Designing a minibinder against a Rap1a immunity protein domain

A tyrosine stood out on one helix of the target, a Rap1a immunity protein domain-containing protein from Pseudomonadota. Its ring, together with a second tyrosine and a methionine, offered a nonpolar patch bordered by charged side chains. The starting design was a helical minibinder of 78 residues. All structures and outcomes described here are predictions from a model, and none has been checked by experiment.

Target sequence: MLVAITLSSCSVANENFIHVPEGESQRMTAENRSMTTETLLTAYMNTNVEQRRLAEMYVIGVLDSTEGESWCGFKIASPDAIQEQVYIALKKGIKKSPKKRASIVITSHLTELLPCKDTQ

Starting binder sequence: MILRRLEEFENMSPDEQDAFIFRAFRASDAIGDGDEKAKLQRALLSDDEYDLSEETVVRAAGYLDGYSDEEIDALLAE

Predicted complex (target, then binder):
């Protein structure tokens, strides 16, 4: 039996789906400050690989600076699973406050999902 | 089969649907046809309709299920 993803012209869109524009005029650069959720999400899910790499480096910086303090997950979740959760956090954040600082949105989500426990 | 897969997706929670979309987006990076890859990646992230080939959809689904290119090629050869 063929496992088929109904991604063609069929109606497969997530009804909670948020527009993630491609080629947005607000491109991610090294000069960005106070990175917004919408800017980061646009780059994070961009078909342009350079934009994705910039966004991934921002995310790595956030993860590396907060894991072990705000949330604890590097030892129990794969890098891919964490990246998946980052996407989920940004999607939820863009619905509520697209201009909110992306690092806060990511960290808040991870803190709730993967709280730190006492190290034993 | 297609109808059953659509029902499974629709029964997912919003977070599960987003997780699936993310995984499908990443899986599609392996698609060799650049135009088809870009169309699939855009289709995953929007309400818009895209004209995707059956091969593109099958290959992406195969990657999500952990199939190799050789296994997917065999399925497409029918």

The binder's second helix lay across the patch, with its F22 against the target's Y87. Each variant was made by mutating the best binder so far, called the parent, and was compared with it.

The first variant changed Q to R at position 41, in helix 3, where the glutamine had grazed target T47 and R52. It was predicted to bind better and became the parent. The new arginine sat near target R52, a pairing of like charges that hardly explained the gain. However, the binder also shifted, bringing its D15 against target I88 and its E49 into a salt bridge with target K91, so the benefit may have been indirect.

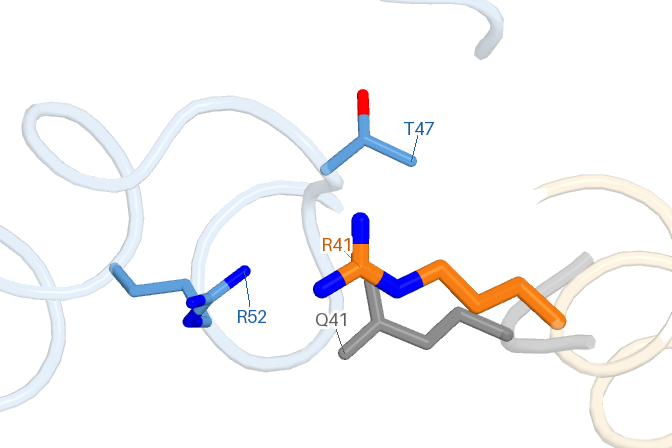
Q to R at position 41 beside target T47 and R52, with the old side chain gray, the new one orange and target residues blue. Throughout, dashed lines are the polar contacts of just the one model drawn; only those that persist from model to model count as bonds in the text.

Next came I to Y at position 21, F to Y at 25, R to G at 26 and E to S at 49. Binder I21 had brushed target Y87, and F25 had rested on target M45 and R52. Binder R26 had paired with target E56 and hydrogen-bonded to target Q83, while E49 had bridged to target K91. The modelled interface deteriorated sharply, leaving no reliable binding pose. Glycine both removes a side chain and loosens a helix, making it one plausible cause among the four.

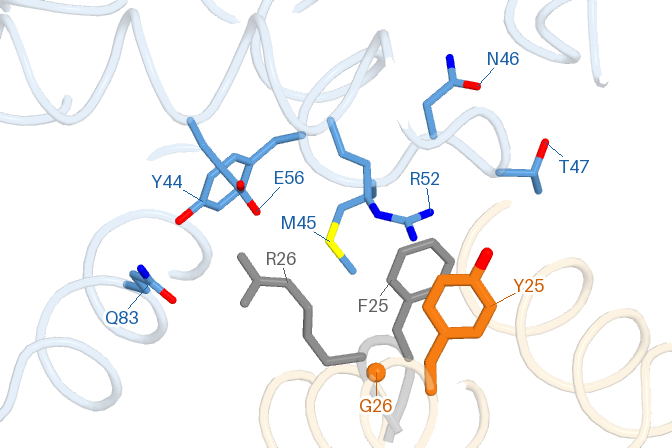
F to Y at 25 and R to G at 26, laid onto the parent's pose near target M45, R52, E56 and Q83.

Another variant altered helix 2 with D to Y at position 18, F to L at 22 and 25, and D to Y at 29. The aspartates had formed salt bridges with target K91 and R52. Binder F22 had nestled among target Y44, M45, Q83, E84 and Y87, with F25 alongside on target M45 and R52. Predicted binding was far worse, and the binder could not be placed with confidence. Shrinking both rings while removing the flanking charges probably cost both packing and electrostatic attraction.

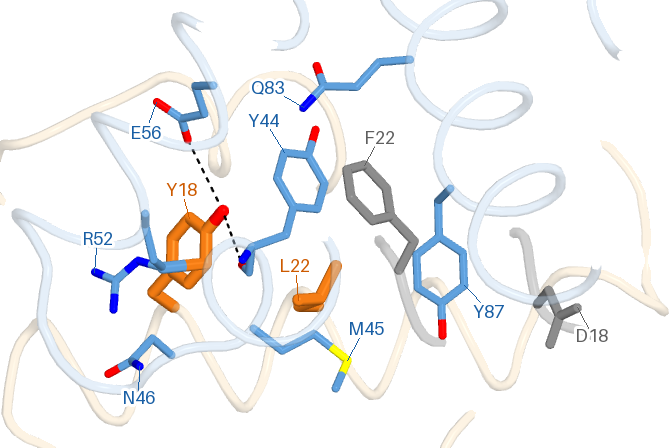
F to L at 22 and D to Y at 18, with target Y44, M45, Q83 and Y87.

The mutations R to P at position 5, F to V at 25, L to F at 52 and E to D at 54 were tried together. Of these binder residues, only F25 had held steady contacts, with target M45 and R52. This variant was predicted to bind much worse and had no dependable pose. Valine may have been too short to cover the methionine, though proline could also have disturbed helix 1.

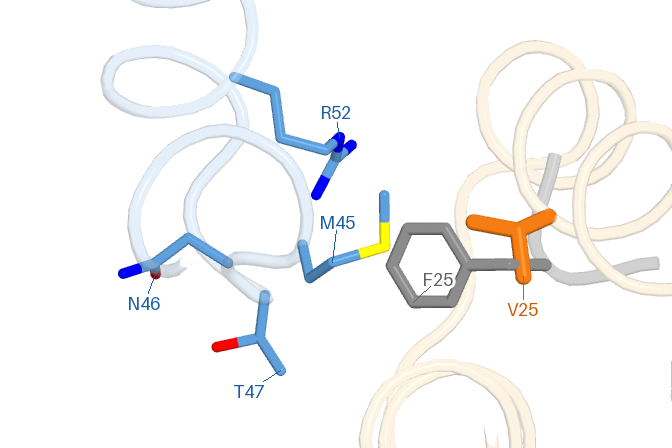
F to V at 25, near target M45 and R52.

The following variant combined I to N at position 2, P to E at 14, D to A at 18 and G to P at 34. Only D18 had engaged the target, touching its Y87 and pairing with its K91. The modelled interface improved, and all four mutations were carried forward. Binder A18 still lay against target Y87, while the other three made no lasting contact. The salt bridge was evidently dispensable here. Alanine's preference for helices may have helped, but no mutation was tested alone.

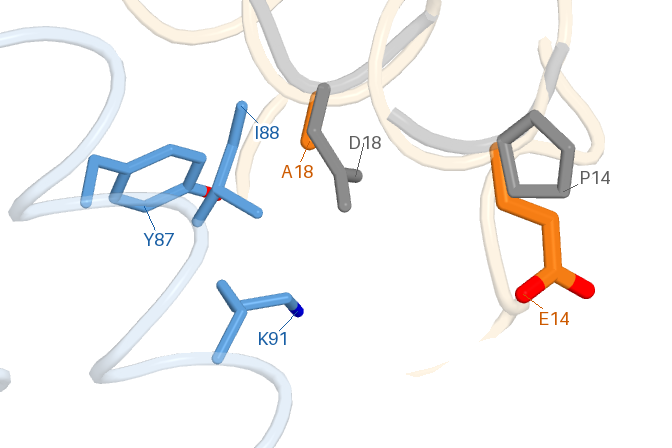
D to A at 18 and P to E at 14, with target Y87, I88 and K91.

A single mutation, R to S at position 23, replaced an arginine that had lain against target E84 and formed a salt bridge with it. Predicted binding fell steeply, and no trustworthy pose emerged. Serine has neither the reach nor the charge of arginine, which suggested that this pairing helped anchor helix 2.

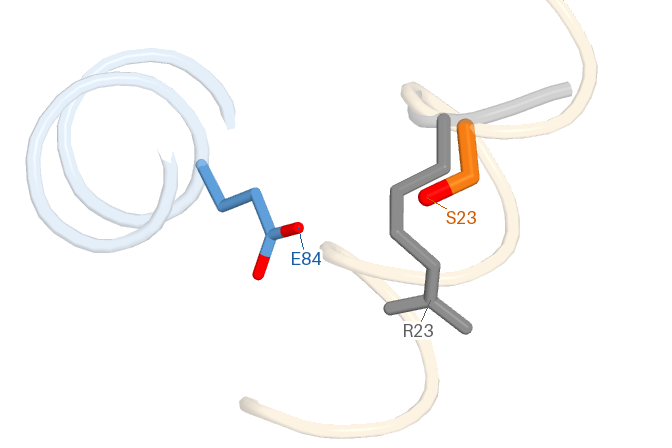
R to S at 23, laid onto the parent's pose beside target E84.

Then came A to M at position 18, R to N at 26, R to M at 41 and L to F at 45. In that order, the old residues had touched target Y87, hydrogen-bonded to target Q83, sat near target R52 and leaned on target M45. The variant was predicted to bind far worse, with its placement uncertain. Asparagine may have fallen short of target Q83, or the larger side chains at 18 and 45 may have crowded the interface.

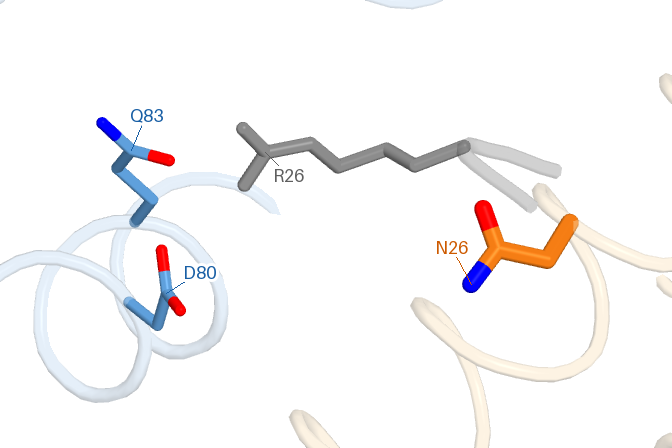
R to N at 26, laid onto the parent's pose near target D80 and Q83.

In helix 5, E to D at position 70 shortened a side chain with no regular target contact. The modelled interface was essentially unchanged, and the parent stayed. The aspartate also made no contact, so keeping the same charge away from the site apparently mattered little.

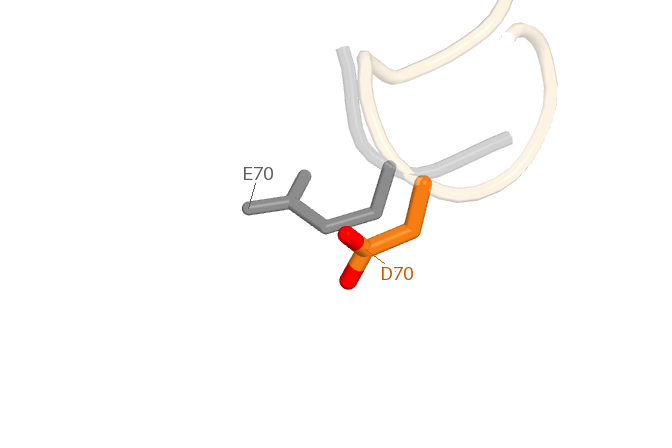
E to D at 70, with no target residue close enough to draw.

A further variant carried A to D at position 18, I to V at 21, R to D at 42 and E to D at 54. Binder A18 had rested on target Y87 and I21 had skimmed it, while the other two had no stable partner. Predicted binding stayed about level, so the mutations were not kept. Binder D18 and V21 met the tyrosine much as before, and the aspartate did not regain its salt bridge, consistent with the neutral result.

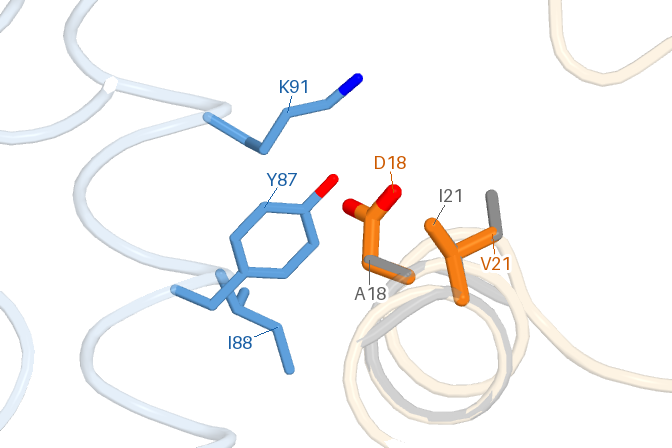
A to D at 18 and I to V at 21, with target Y87, I88 and K91.

The next set was A to L at position 19, F to E at 22, L to D at 45 and E to D at 49. Binder A19 had touched target E84, F22 had filled the central patch, L45 had covered target M45, and E49 by now paired with target K95. The modelled interface deteriorated severely, with no convincing pose. Placing carboxylates against nonpolar surface was a likely cause, since burying a charge strips it of water.

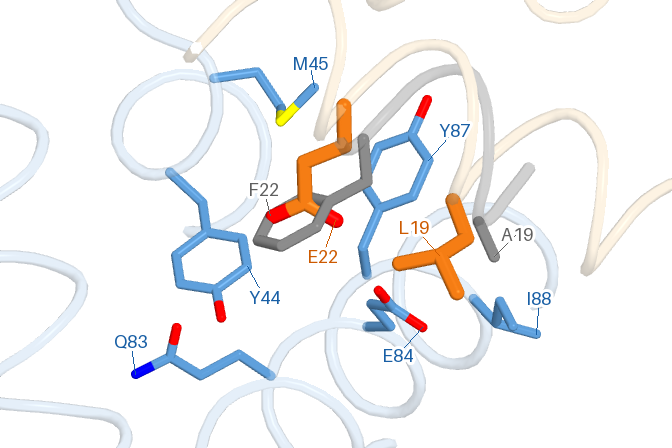
F to E at 22 and A to L at 19, laid onto the parent's pose against target Y44, M45, E84 and Y87.

On its own, E to T at position 49 replaced the loop glutamate that paired with target K95. The variant was predicted to bind about as well as the parent, which was retained. Threonine made no steady contact, implying that this salt bridge contributed little, as is common for exposed ion pairs.

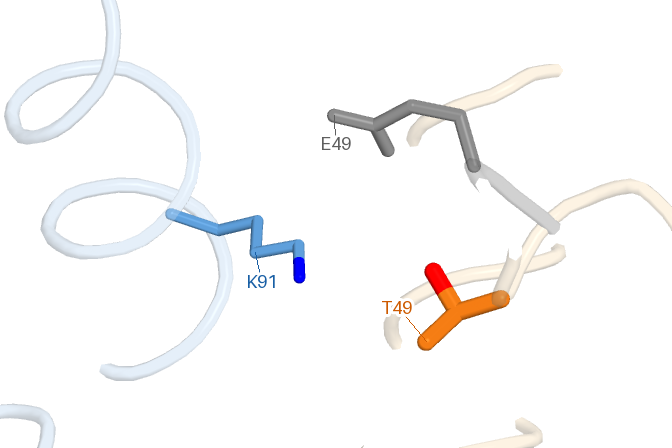
E to T at 49 near target K91, with the parent laid onto the variant's pose.

Another combination was F to Y at position 9, I to V at 21, E to Q at 36 and R to S at 42. Only I21 had reached the target, lightly touching its Y87. Predicted binding improved, and this variant became the parent. Binder V21 kept that light touch, and the other three remained without steady contacts. Elsewhere, binder E14 gained a salt bridge with target K95. That may have contributed, but the contacts did not reveal which mutation was responsible.

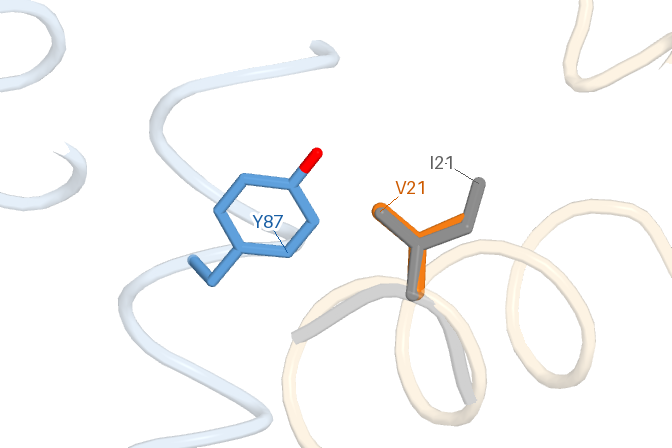
I to V at 21, beside target Y87.

The mutation R to P at position 41 replaced the binder arginine near target R52. The result was predicted to bind far worse and lacked a reliable pose. Proline cannot donate a backbone hydrogen bond, so damage to helix 3 probably outweighed any relief of charge repulsion.

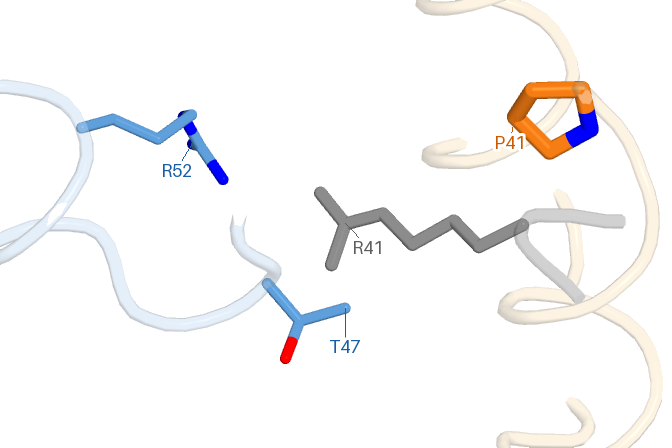
R to P at 41, laid onto the parent's pose near target T47 and R52.

The next variant brought A to D at position 19, R to Y at 23, R to K at 41 and D to R at 48. Binder A19 and R23 had both contacted target E84, R41 had neighbored target R52, and D48 had grazed target K91 and K95. The modelled interface deteriorated greatly, and no pose was assured. Charge mismatch was a reasonable explanation: the target glutamate lost its partner and faced an acid, while an arginine was introduced near the target lysines.

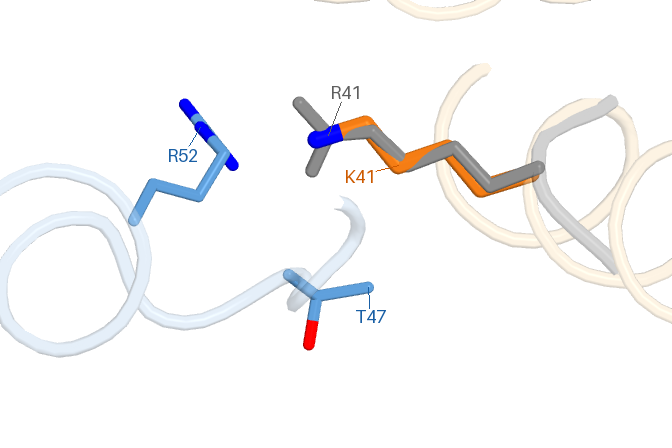
R to K at 41, laid onto the parent's pose near target T47 and R52.

After that came E to P at position 14, D to E at 15, V to A at 21 and G to E at 32. Binder E14 had paired with target K95, D15 had met target I88 and K92, V21 had brushed target Y87, and G32 had no partner. This variant was predicted to bind worse. Binder E15 preserved the aspartate's contacts, but P14, A21 and E32 made no steady ones. The losses at 14 and 21 may have outweighed a new bridge from binder E49 to target K91.

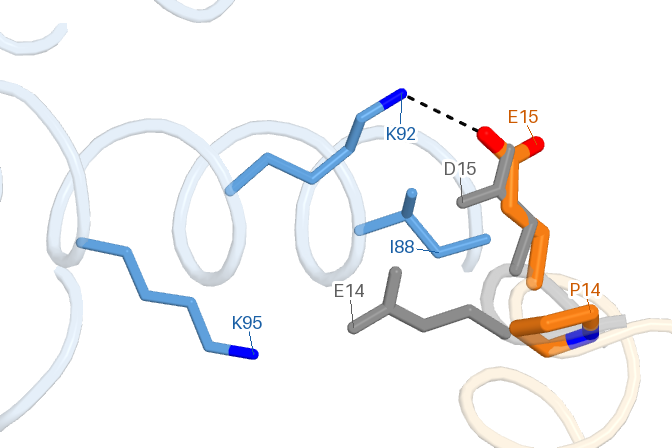
D to E at 15 and E to P at 14, with target I88, K92 and K95.

A different variant joined A to D at position 18, F to Y at 22, G to E at 32 and A to L at 43. Binder A18 had touched target Y87 and F22 had occupied the central patch, while the others lacked steady contacts. The modelled interface deteriorated. Binder Y22 kept the ring's contacts and added a hydrogen bond to target Q83, and binder D18 and E49 both paired with target K91, but E14 lost target K95. The added polar contacts perhaps failed to repay that loss and the cost of burying a hydroxyl.

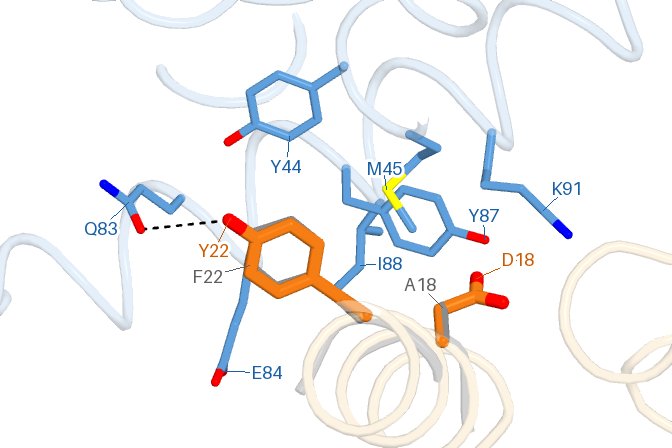
F to Y at 22 and A to D at 18, with target Y44, M45, Q83, Y87 and K91.

Also tried were A to T at position 18, F to R at 22, D to G at 29 and D to E at 48. The old residues had, respectively, touched target Y87, filled the central patch, paired with target R52 and skimmed target K91 and K95. Predicted binding was much worse, with no credible placement. Arginine probably suited the patch poorly, and glycine at 29 could not supply the salt bridge.

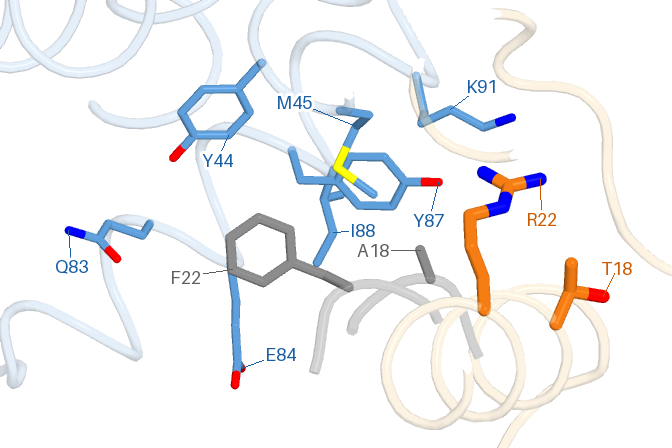
F to R at 22 and A to T at 18, laid onto the parent's pose against target Y44, M45, E84 and Y87.

Within helix 2, R to P at position 26 replaced an arginine that in this parent paired with target D80 and hydrogen-bonded to target Q83. The modelled interface deteriorated by a wide margin. Proline held neither contact, and binder E14 lost its bridge to target K95. Both the missing side chain and a distorted helix could have contributed.

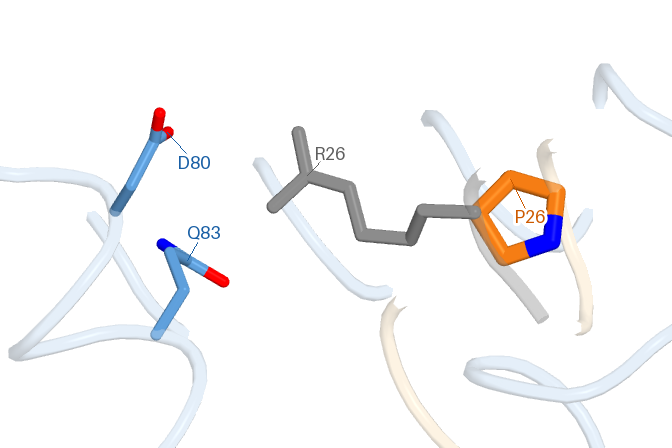
R to P at 26, with target D80 and Q83.

Near the start of helix 2, a variant made E to Y at position 14, D to Y at 15, A to Y at 18 and A to T at 19. The acids had paired with target K95 and K92, and the alanines had touched target Y87 and E84. It was predicted to bind far worse. Binder Y14 found no steady partner, Y15 lay on target I88 and K92, Y18 spread over target Y87, I88 and K91, and T19 stayed on target E84. Although binder E49 picked up target K95, aromatic bulk seemed a poor substitute for negative charge beside these lysines.

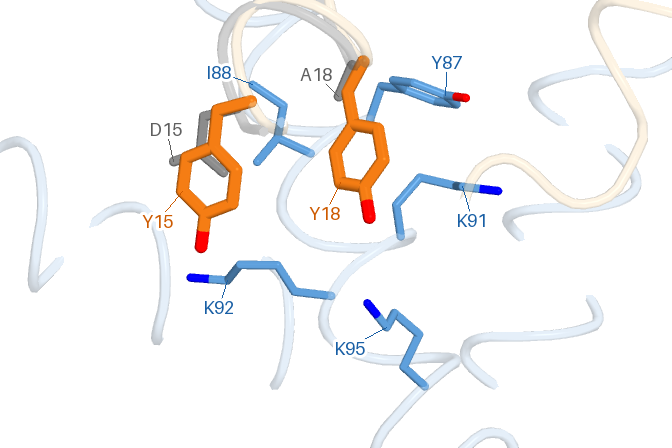
A to Y at 18 and D to Y at 15, with target Y87, I88, K91, K92 and K95.

The best design overall was the parent that arose from the mutations at 9, 21, 36 and 42, and it also carried the earlier ones at 2, 14, 18, 34 and 41. It was predicted to bind far better than the starting design, with a confidently modelled interface.

Final binder sequence: MNLRRLEEYENMSEDEQAAFVFRAFRASDAIGDPDQKAKLRSALLSDDEYDLSEETVVRAAGYLDGYSDEEIDALLAE

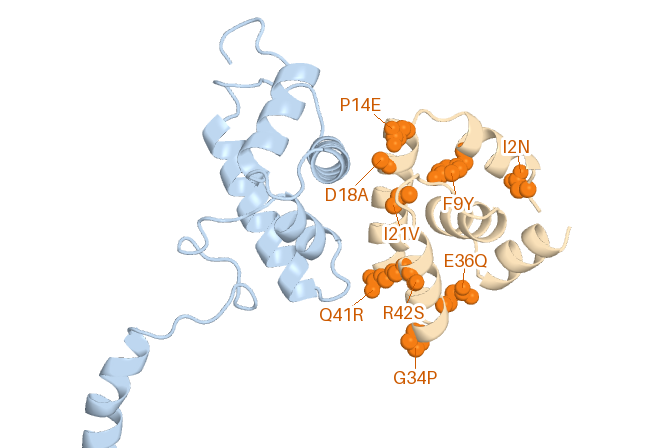
The final complex, with the target pale blue, the binder pale orange and side chains that differ from the start as orange spheres.

The predictions favored an intact second helix with a nonpolar center: phenylalanine at 22 among target Y44, M45 and Y87, supported by binder F25 and L45 on target M45. Around it they favored complementary charges, with binder R23 facing target E84, R26 facing target D80 and Q83, D29 facing target R52, and E14 and D15 facing target K95 and K92. Single mutations supported the two arginines, whereas evidence for the rest came from combinations. Small side chains sufficed at binder positions 18 and 19, as did valine at 21, and arginine was preferred at 41 for reasons the contacts left unclear. The predictions argued against proline at 26 or 41 and, less directly, against charge or a hydroxyl at 22, glycine within helix 2, and bulky rings in place of the acids facing the target's lysines.